Q: What is the target, and where does the binder sit?

A: It is a HEPN AbiU2-like domain-containing protein from Bacteria candidate phyla. The site is a largely hydrophobic helical surface with basic residues at one edge, plus nearby loops, one of them near the C-terminus.

Q: Here is the target sequence: MYYETINIIWKANSFEASVSLCILEKYVNRTIIQWNRIQESKELLPGPGPGVDQTLMEYLFSDIHFYFICYDKAQNLLENLAKADGDPKLDNLWQTFKPKFKPFNDARNHLEHIETRITKKYLMDFGNLEDDTFTFGGERFDISVSGLKILTDAYEQVVDIFKARGPNLGRS

And the starting minibinder: SEEAVKAELDFLSNYIQRALDALQELRAEGDSAENKFLIDALKEVGMALLDRRAQVKEENGMEFDDSEERRRVAQ

Backbone model:
Amino acid sequence: MYYETINIIWKANSFEASVSLCILEKYVNRTIIQWNRIQESKELLPGPGPGVDQTLMEYLFSDIHFYFICYDKAQNLLENLAKADGDPKLDNLWQTFKPKFKPFNDARNHLEHIETRITKKYLMDFGNLEDDTFTFGGERFDISVSGLKILTDAYEQVVDIFKARGPNLGRS
Amino acid sequence: SEEAVKAELDFLSNYIQRALDALQELRAEGDSAENKFLIDALKEVGMALLDRRAQVKEENGMEFDDSEERRRVAQ
């Protein structure tokens, strides 16, 4: 499930890119960890209706919030990696995936400003989970496996680009 | 070729030194969750670079002792 590809970082075109790739992998793995925690929590919910454990709902919301934080950091690190490494293949990859990441960036931004939205008539609408969508404050947040796959597909293509490279011979 | 091997070894040694310098700076700062995360990442990068350099040297029949560098990374 989790990636362990750190042993290709020596193929990076800059030291900053080596560090960025290492940290990018850590955040992709953290995003997967959070996604798994969300699915496990969903299995513990008895369904909508009276008697829903509010503590369990608070844990689920926390896991969803951190999922979007990690997802957003991973996509930012992908952009940083592409810039630091300078390979046009990485820039093309970033440009291809950037619009696909936009809804996840928007979700993270909404969740970062939750205290403002809570004071505007959404105080009692703490969250509602339906299928692979979390709804809060009138917004829908994609927690589906296909949403996660966008990020993991992007990272696997990063790994493929690095694997295809030969040894880094410095400025030559 | 001999030139390609030397170029890669020089590149790797430069990055290893960059990692060691960065680790020294972070370790001299205060203890924080952010610094611990960055230190852990730089340790992994440093070890991967050292492992690659050792591999290249071994494949080319070169002797080496990187034990002090590994100690400084792992510190």

How do they meet?

A: All structures and binding outcomes here come from computation, not measurement. The binder's first helix lies against target S14, F15 and the loop from P167 to L169. Its second helix runs from target R30 and K26, past I23, C22 and V19, to I9 and W10. Each step edits the best design so far, the baseline, and is compared with it.

Q: What does R18→Q do in the binder's first helix?

A: It outperforms the start in silico and becomes the baseline. Both side chains rest on target F15, so the contacts don't explain the gain. A shorter, uncharged residue may suit that spot.

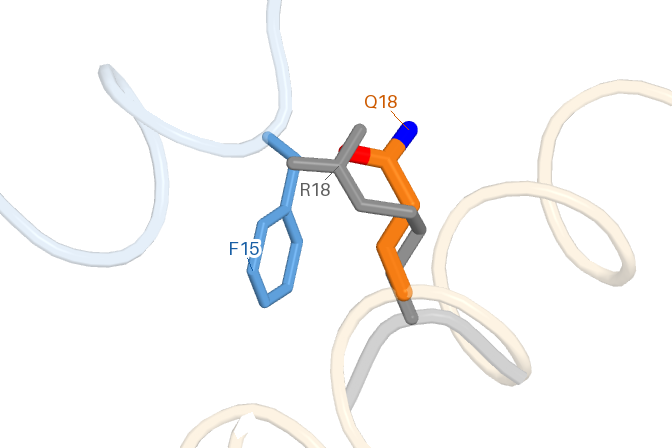
R18→Q beside target F15, with the old side chain gray, the new one orange and target residues blue. In every panel, a dashed line is a polar contact in that particular model; the text follows the consensus of the predictions, so the two can differ.

Q: What about F11→Y/E44→N/R52→F?

A: Predicted binding is far weaker, and the edits are dropped. In the baseline, F11 touches target N168 and G170, E44 meets target C22 and forms a salt bridge with K26, and R52 lies on target W10. The variant cannot be placed reliably, and no single edit can be blamed.

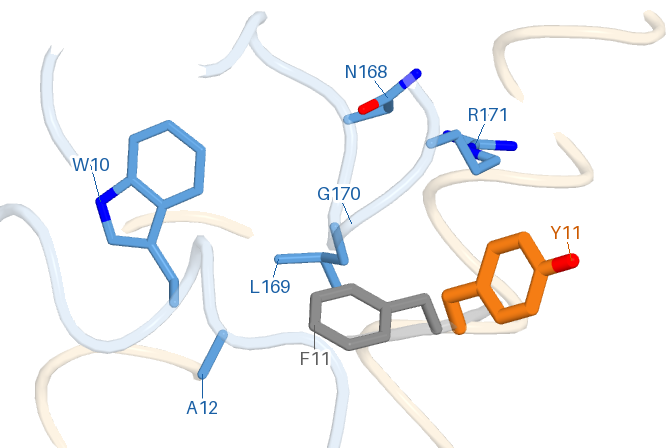
F11→Y, with target W10, A12 and N168 to R171.

Q: And Q18→Y?

A: It underperforms in silico, so Q18 stays. Tyrosine touches target F15 as glutamine does, which suggests that offering this ring an aromatic partner is not enough.

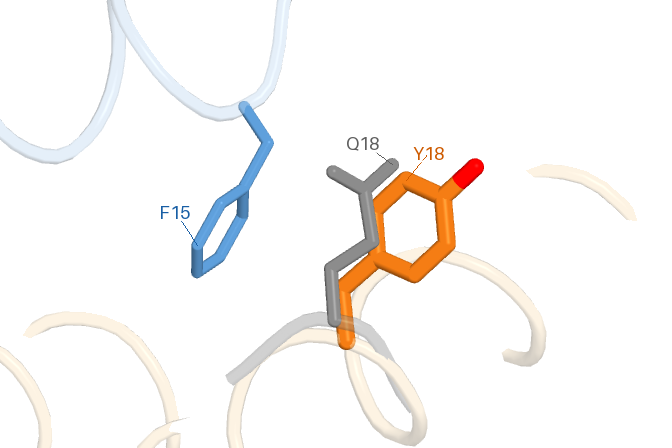
Q18→Y beside target F15.

Q: How does A41→V/E44→T/L49→H fare in the second helix?

A: It is predicted to bind more tightly, and all three edits carry forward. A41 touches only target I23, while V41 also reaches C22 and K26. T44 keeps target C22 and trades the K26 salt bridge for contact with I6. H49 adds target I9 to W10. Broader packing may outweigh the losses, which include Y15's hydrogen bond to the target S14 backbone, F37's contact with target Y27 and V45's with target I9. This step cannot apportion the credit.

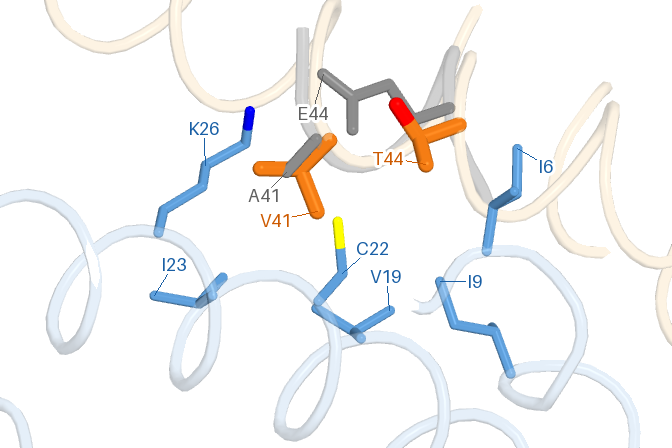
A41→V/E44→T, with target I6, I9, V19, C22, I23 and K26.

Q: What happens with R52→K?

A: Modelled binding weakens, so R52 remains. Lysine keeps the charge and the contact with target W10. Arginine's flat guanidinium group may lie better against the indole ring.

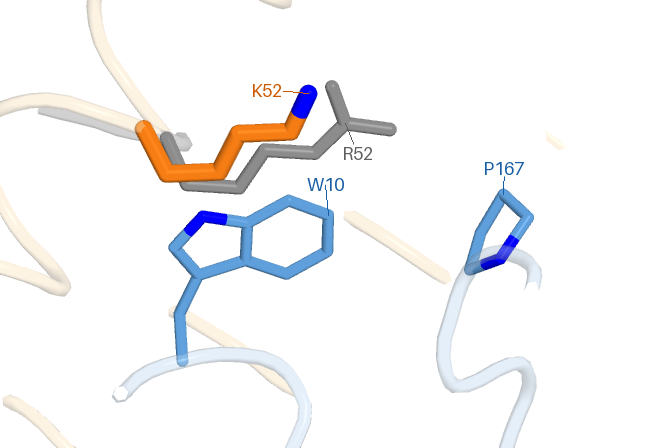
R52→K near target W10 and P167.

Q: And A48→S?

A: It performs about the same in silico and is not kept. Serine retains alanine's contacts with target I6 and I9 and adds hydrogen bonds to the backbone of I6 and W10. These may only repay the cost of taking a hydroxyl out of water.

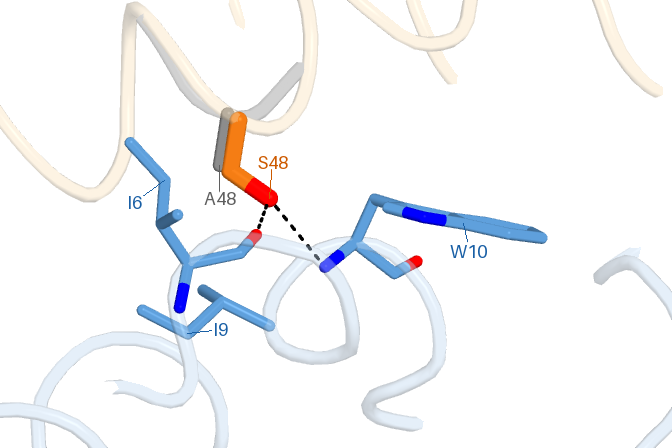
A48→S among target I6, I9 and W10.

Q: What does V45→I do?

A: The design is predicted to bind more weakly, and valine stays. Both residues touch target F15, S18 and V19, so the extra carbon finds no new partner and may crowd a space already filled.

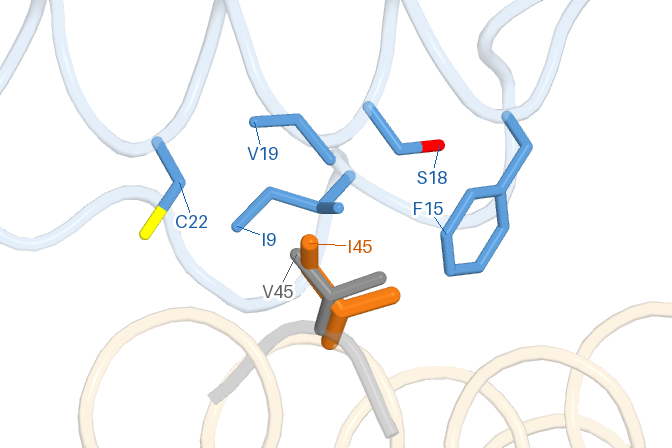
V45→I, with target I9, F15, S18, V19 and C22.

Q: How about F37→Y?

A: It underperforms the baseline in silico and is discarded. The ring still meets target K26 and R30 but loses I23. The hydroxyl perhaps shifts it off that hydrophobic side chain.

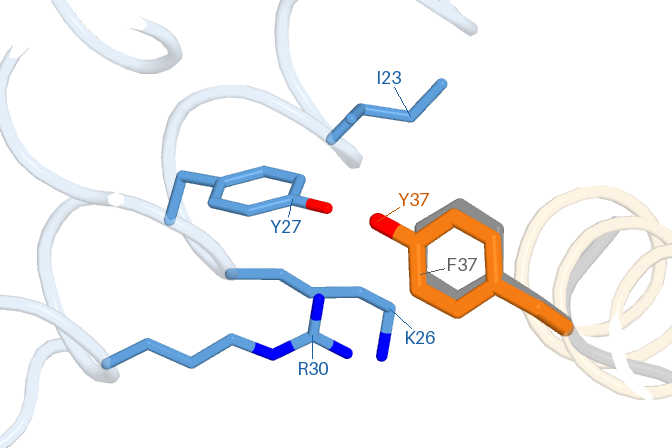
F37→Y, with target I23, K26, Y27 and R30.

Q: And R52→Y?

A: Weaker binding is predicted, so arginine stays. Tyrosine still lies on target W10, but contacts with the target loop shift: E8 gains N168, while A7 loses L169 and F11 loses N168. The ring may unsettle the neighboring helix.

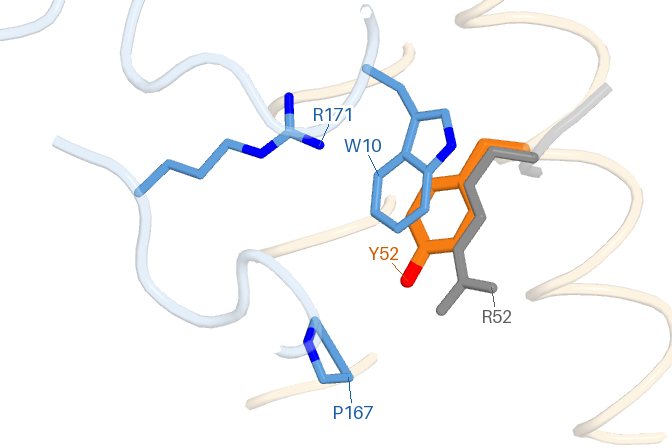
R52→Y near target W10, P167 and R171.

Q: What comes of A7→M in the first helix?

A: Predicted binding is essentially unchanged, and A7 remains. Methionine touches target L169 just as alanine does, and its length brings no other partner.

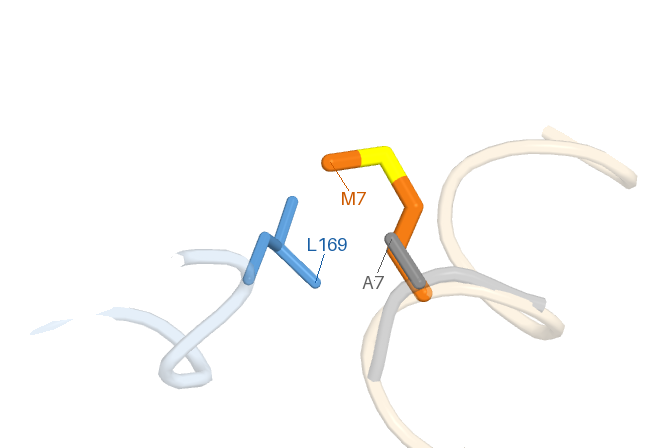
A7→M beside target L169.

Q: What about Y15→V?

A: It outperforms the baseline in silico and replaces it. Tyrosine touches target S14 and F15 and hydrogen bonds to the F15 backbone, whereas valine only rests against F15. Meanwhile F11 gains target N13 and S14, and V41 gains target V19, although A19 loses target F15 and A48 loses target I6. The smaller residue plausibly lets the helices settle into a fit worth more than the hydrogen bond.

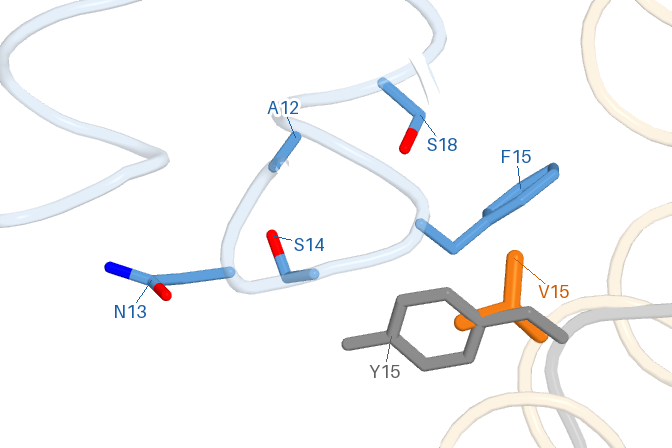
Y15→V, with target A12, N13, S14, F15 and S18.

Q: And E8→D?

A: It comes out level in silico, so E8 stays. Glutamate lies against target P167, while the shorter aspartate only grazes the loop. R52 gains a hydrogen bond to the target P167 backbone, but A7 loses target L169 and F11 loses target N168. These changes may cancel.

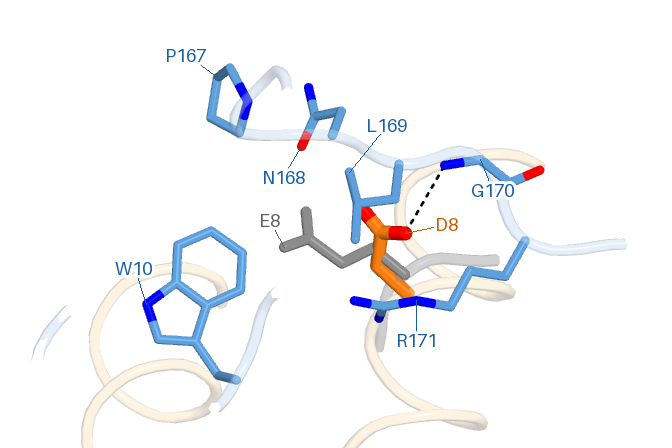
E8→D, with target W10 and P167 to R171.

Q: How does V41→A/T44→L/H49→L fare?

A: It is expected to bind more weakly, and the baseline stands. Position 41 keeps only target I23, and 44 loses target I6. Position 49 keeps target W10 but loses I9 and the hydrogen bond that histidine now makes to target S18. Other contacts shift both ways, with V45 exchanging target F15 for I9. Thinner coverage is a likely cause, but no edit is isolated.

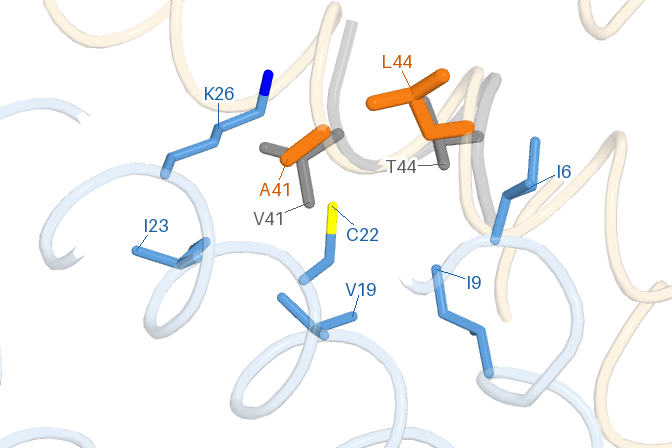
V41→A/T44→L, with target I6, I9, V19, C22, I23 and K26.

Q: What does D40→G do in the second helix?

A: Computed binding is about the same, and the edit is not adopted. Aspartate's salt bridge with target K26 disappears and glycine makes no lasting contact, so that charge pair seems to contribute little.

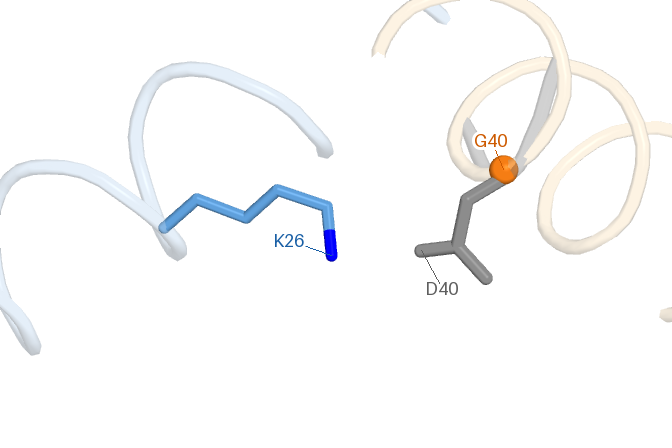
D40→G beside target K26.

Q: And D51→N?

A: It matches the baseline in silico, and D51 stays. Neither residue holds a contact with the target, which fits the lack of effect.

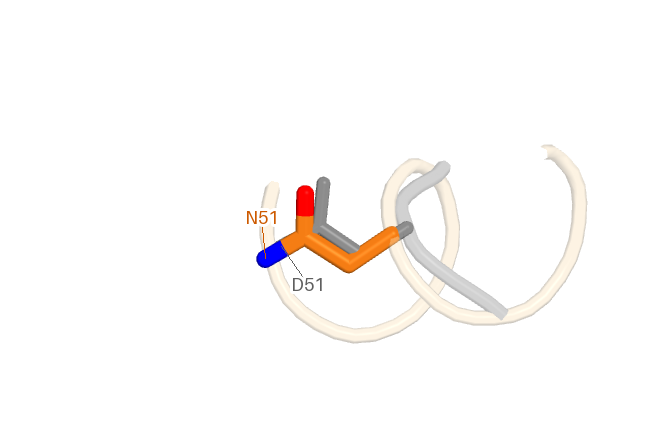
D51→N, with no target residue close enough to draw.

Q: What about A7→M/E8→A/R52→N?

A: The combination underperforms in silico and is dropped. M7 leaves target L169, which V5 and A8 now touch, and position 8 gives up target P167. N52 still meets target W10, while V41 loses target V19. A7→M alone is neutral on an earlier baseline and single replacements of R52 do worse, so losing arginine is a plausible but unproven cause.

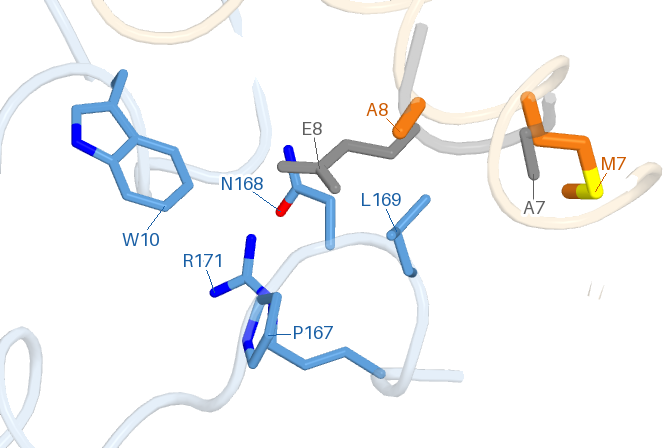
A7→M/E8→A, with target W10, P167, N168, L169 and R171.

Q: How about L12→I?

A: There is no clear change in predicted binding, so L12 remains. Leucine only brushes target W10, and isoleucine has no stable contact. H49's hydrogen bond to target S18 also disappears, suggesting that it is not essential.

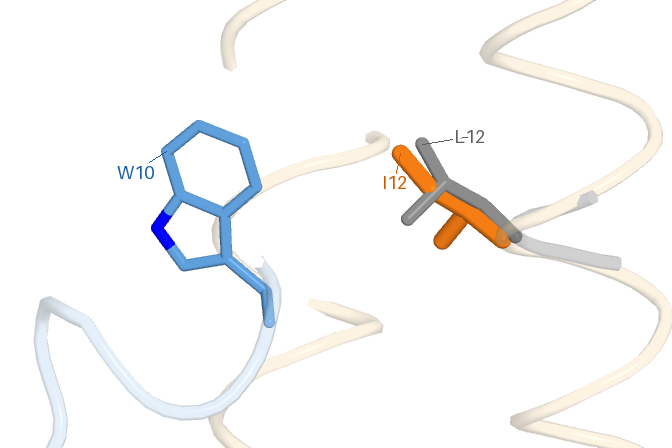
L12→I near target W10.

Q: And V41→A alone?

A: It performs on a par with the baseline in silico, and V41 stays. Alanine keeps target I23 and loses V19, C22 and K26, while F37 regains target Y27. The weaker prediction for V41→A/T44→L/H49→L therefore probably arises at 44 or 49, or from the combination.

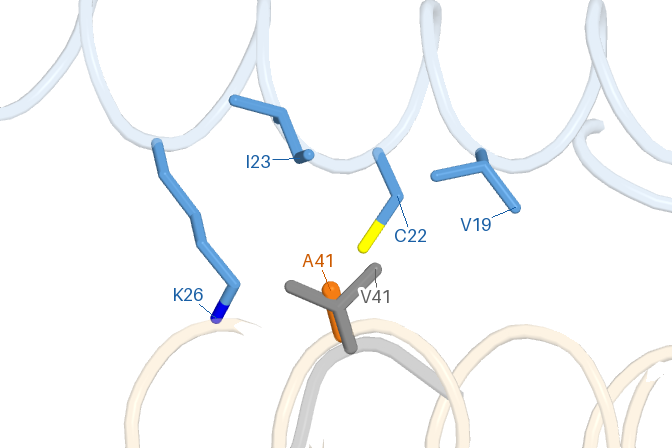
V41→A, with target V19, C22, I23 and K26.

Q: Which design is best overall?

A: The one carrying Y15→V/R18→Q/A41→V/E44→T/L49→H. It is predicted to bind far more tightly than the start, with a confidently modelled interface.

Its sequence is: SEEAVKAELDFLSNVIQQALDALQELRAEGDSAENKFLIDVLKTVGMAHLDRRAQVKEENGMEFDDSEERRRVAQ

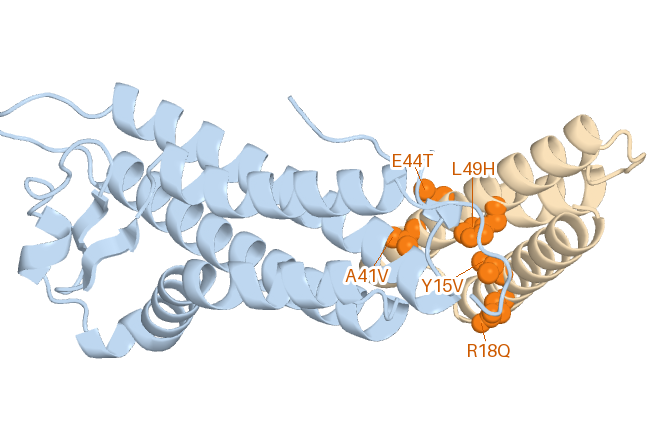
The final complex, with the target pale blue, the binder pale orange and side chains that differ from the start as orange spheres.

Q: What does this target want from a binder?

A: The predictions favor closely fitted packing around target F15 and the adjoining helical surface. On the first helix, that means compact V15 and neutral Q18 against target F15, with tyrosine doing worse at either position. Aromatic F11 spans target N13, S14 and N168, while A4, A7 and E8 line the target's C-terminal loop.

On the second helix, L42 and V45 cover target F15, with valine preferred to isoleucine at 45. The predictions favor phenylalanine over tyrosine at 37, against target I23 and K26, and arginine over lysine or tyrosine at 52, against target W10. V41, T44 and H49 are favored as a set, with small threonine by target I6 and C22 and histidine by target I9, W10 and S18, though alanine serves about as well at 41.

By these predictions, avoid extra bulk at 15, 18 and 45, a hydroxyl at 37 and the loss of R52. Polar contacts alone are a poor guide, since adding hydrogen bonds at 48 or removing the salt bridge at 40 leaves modelled binding about the same.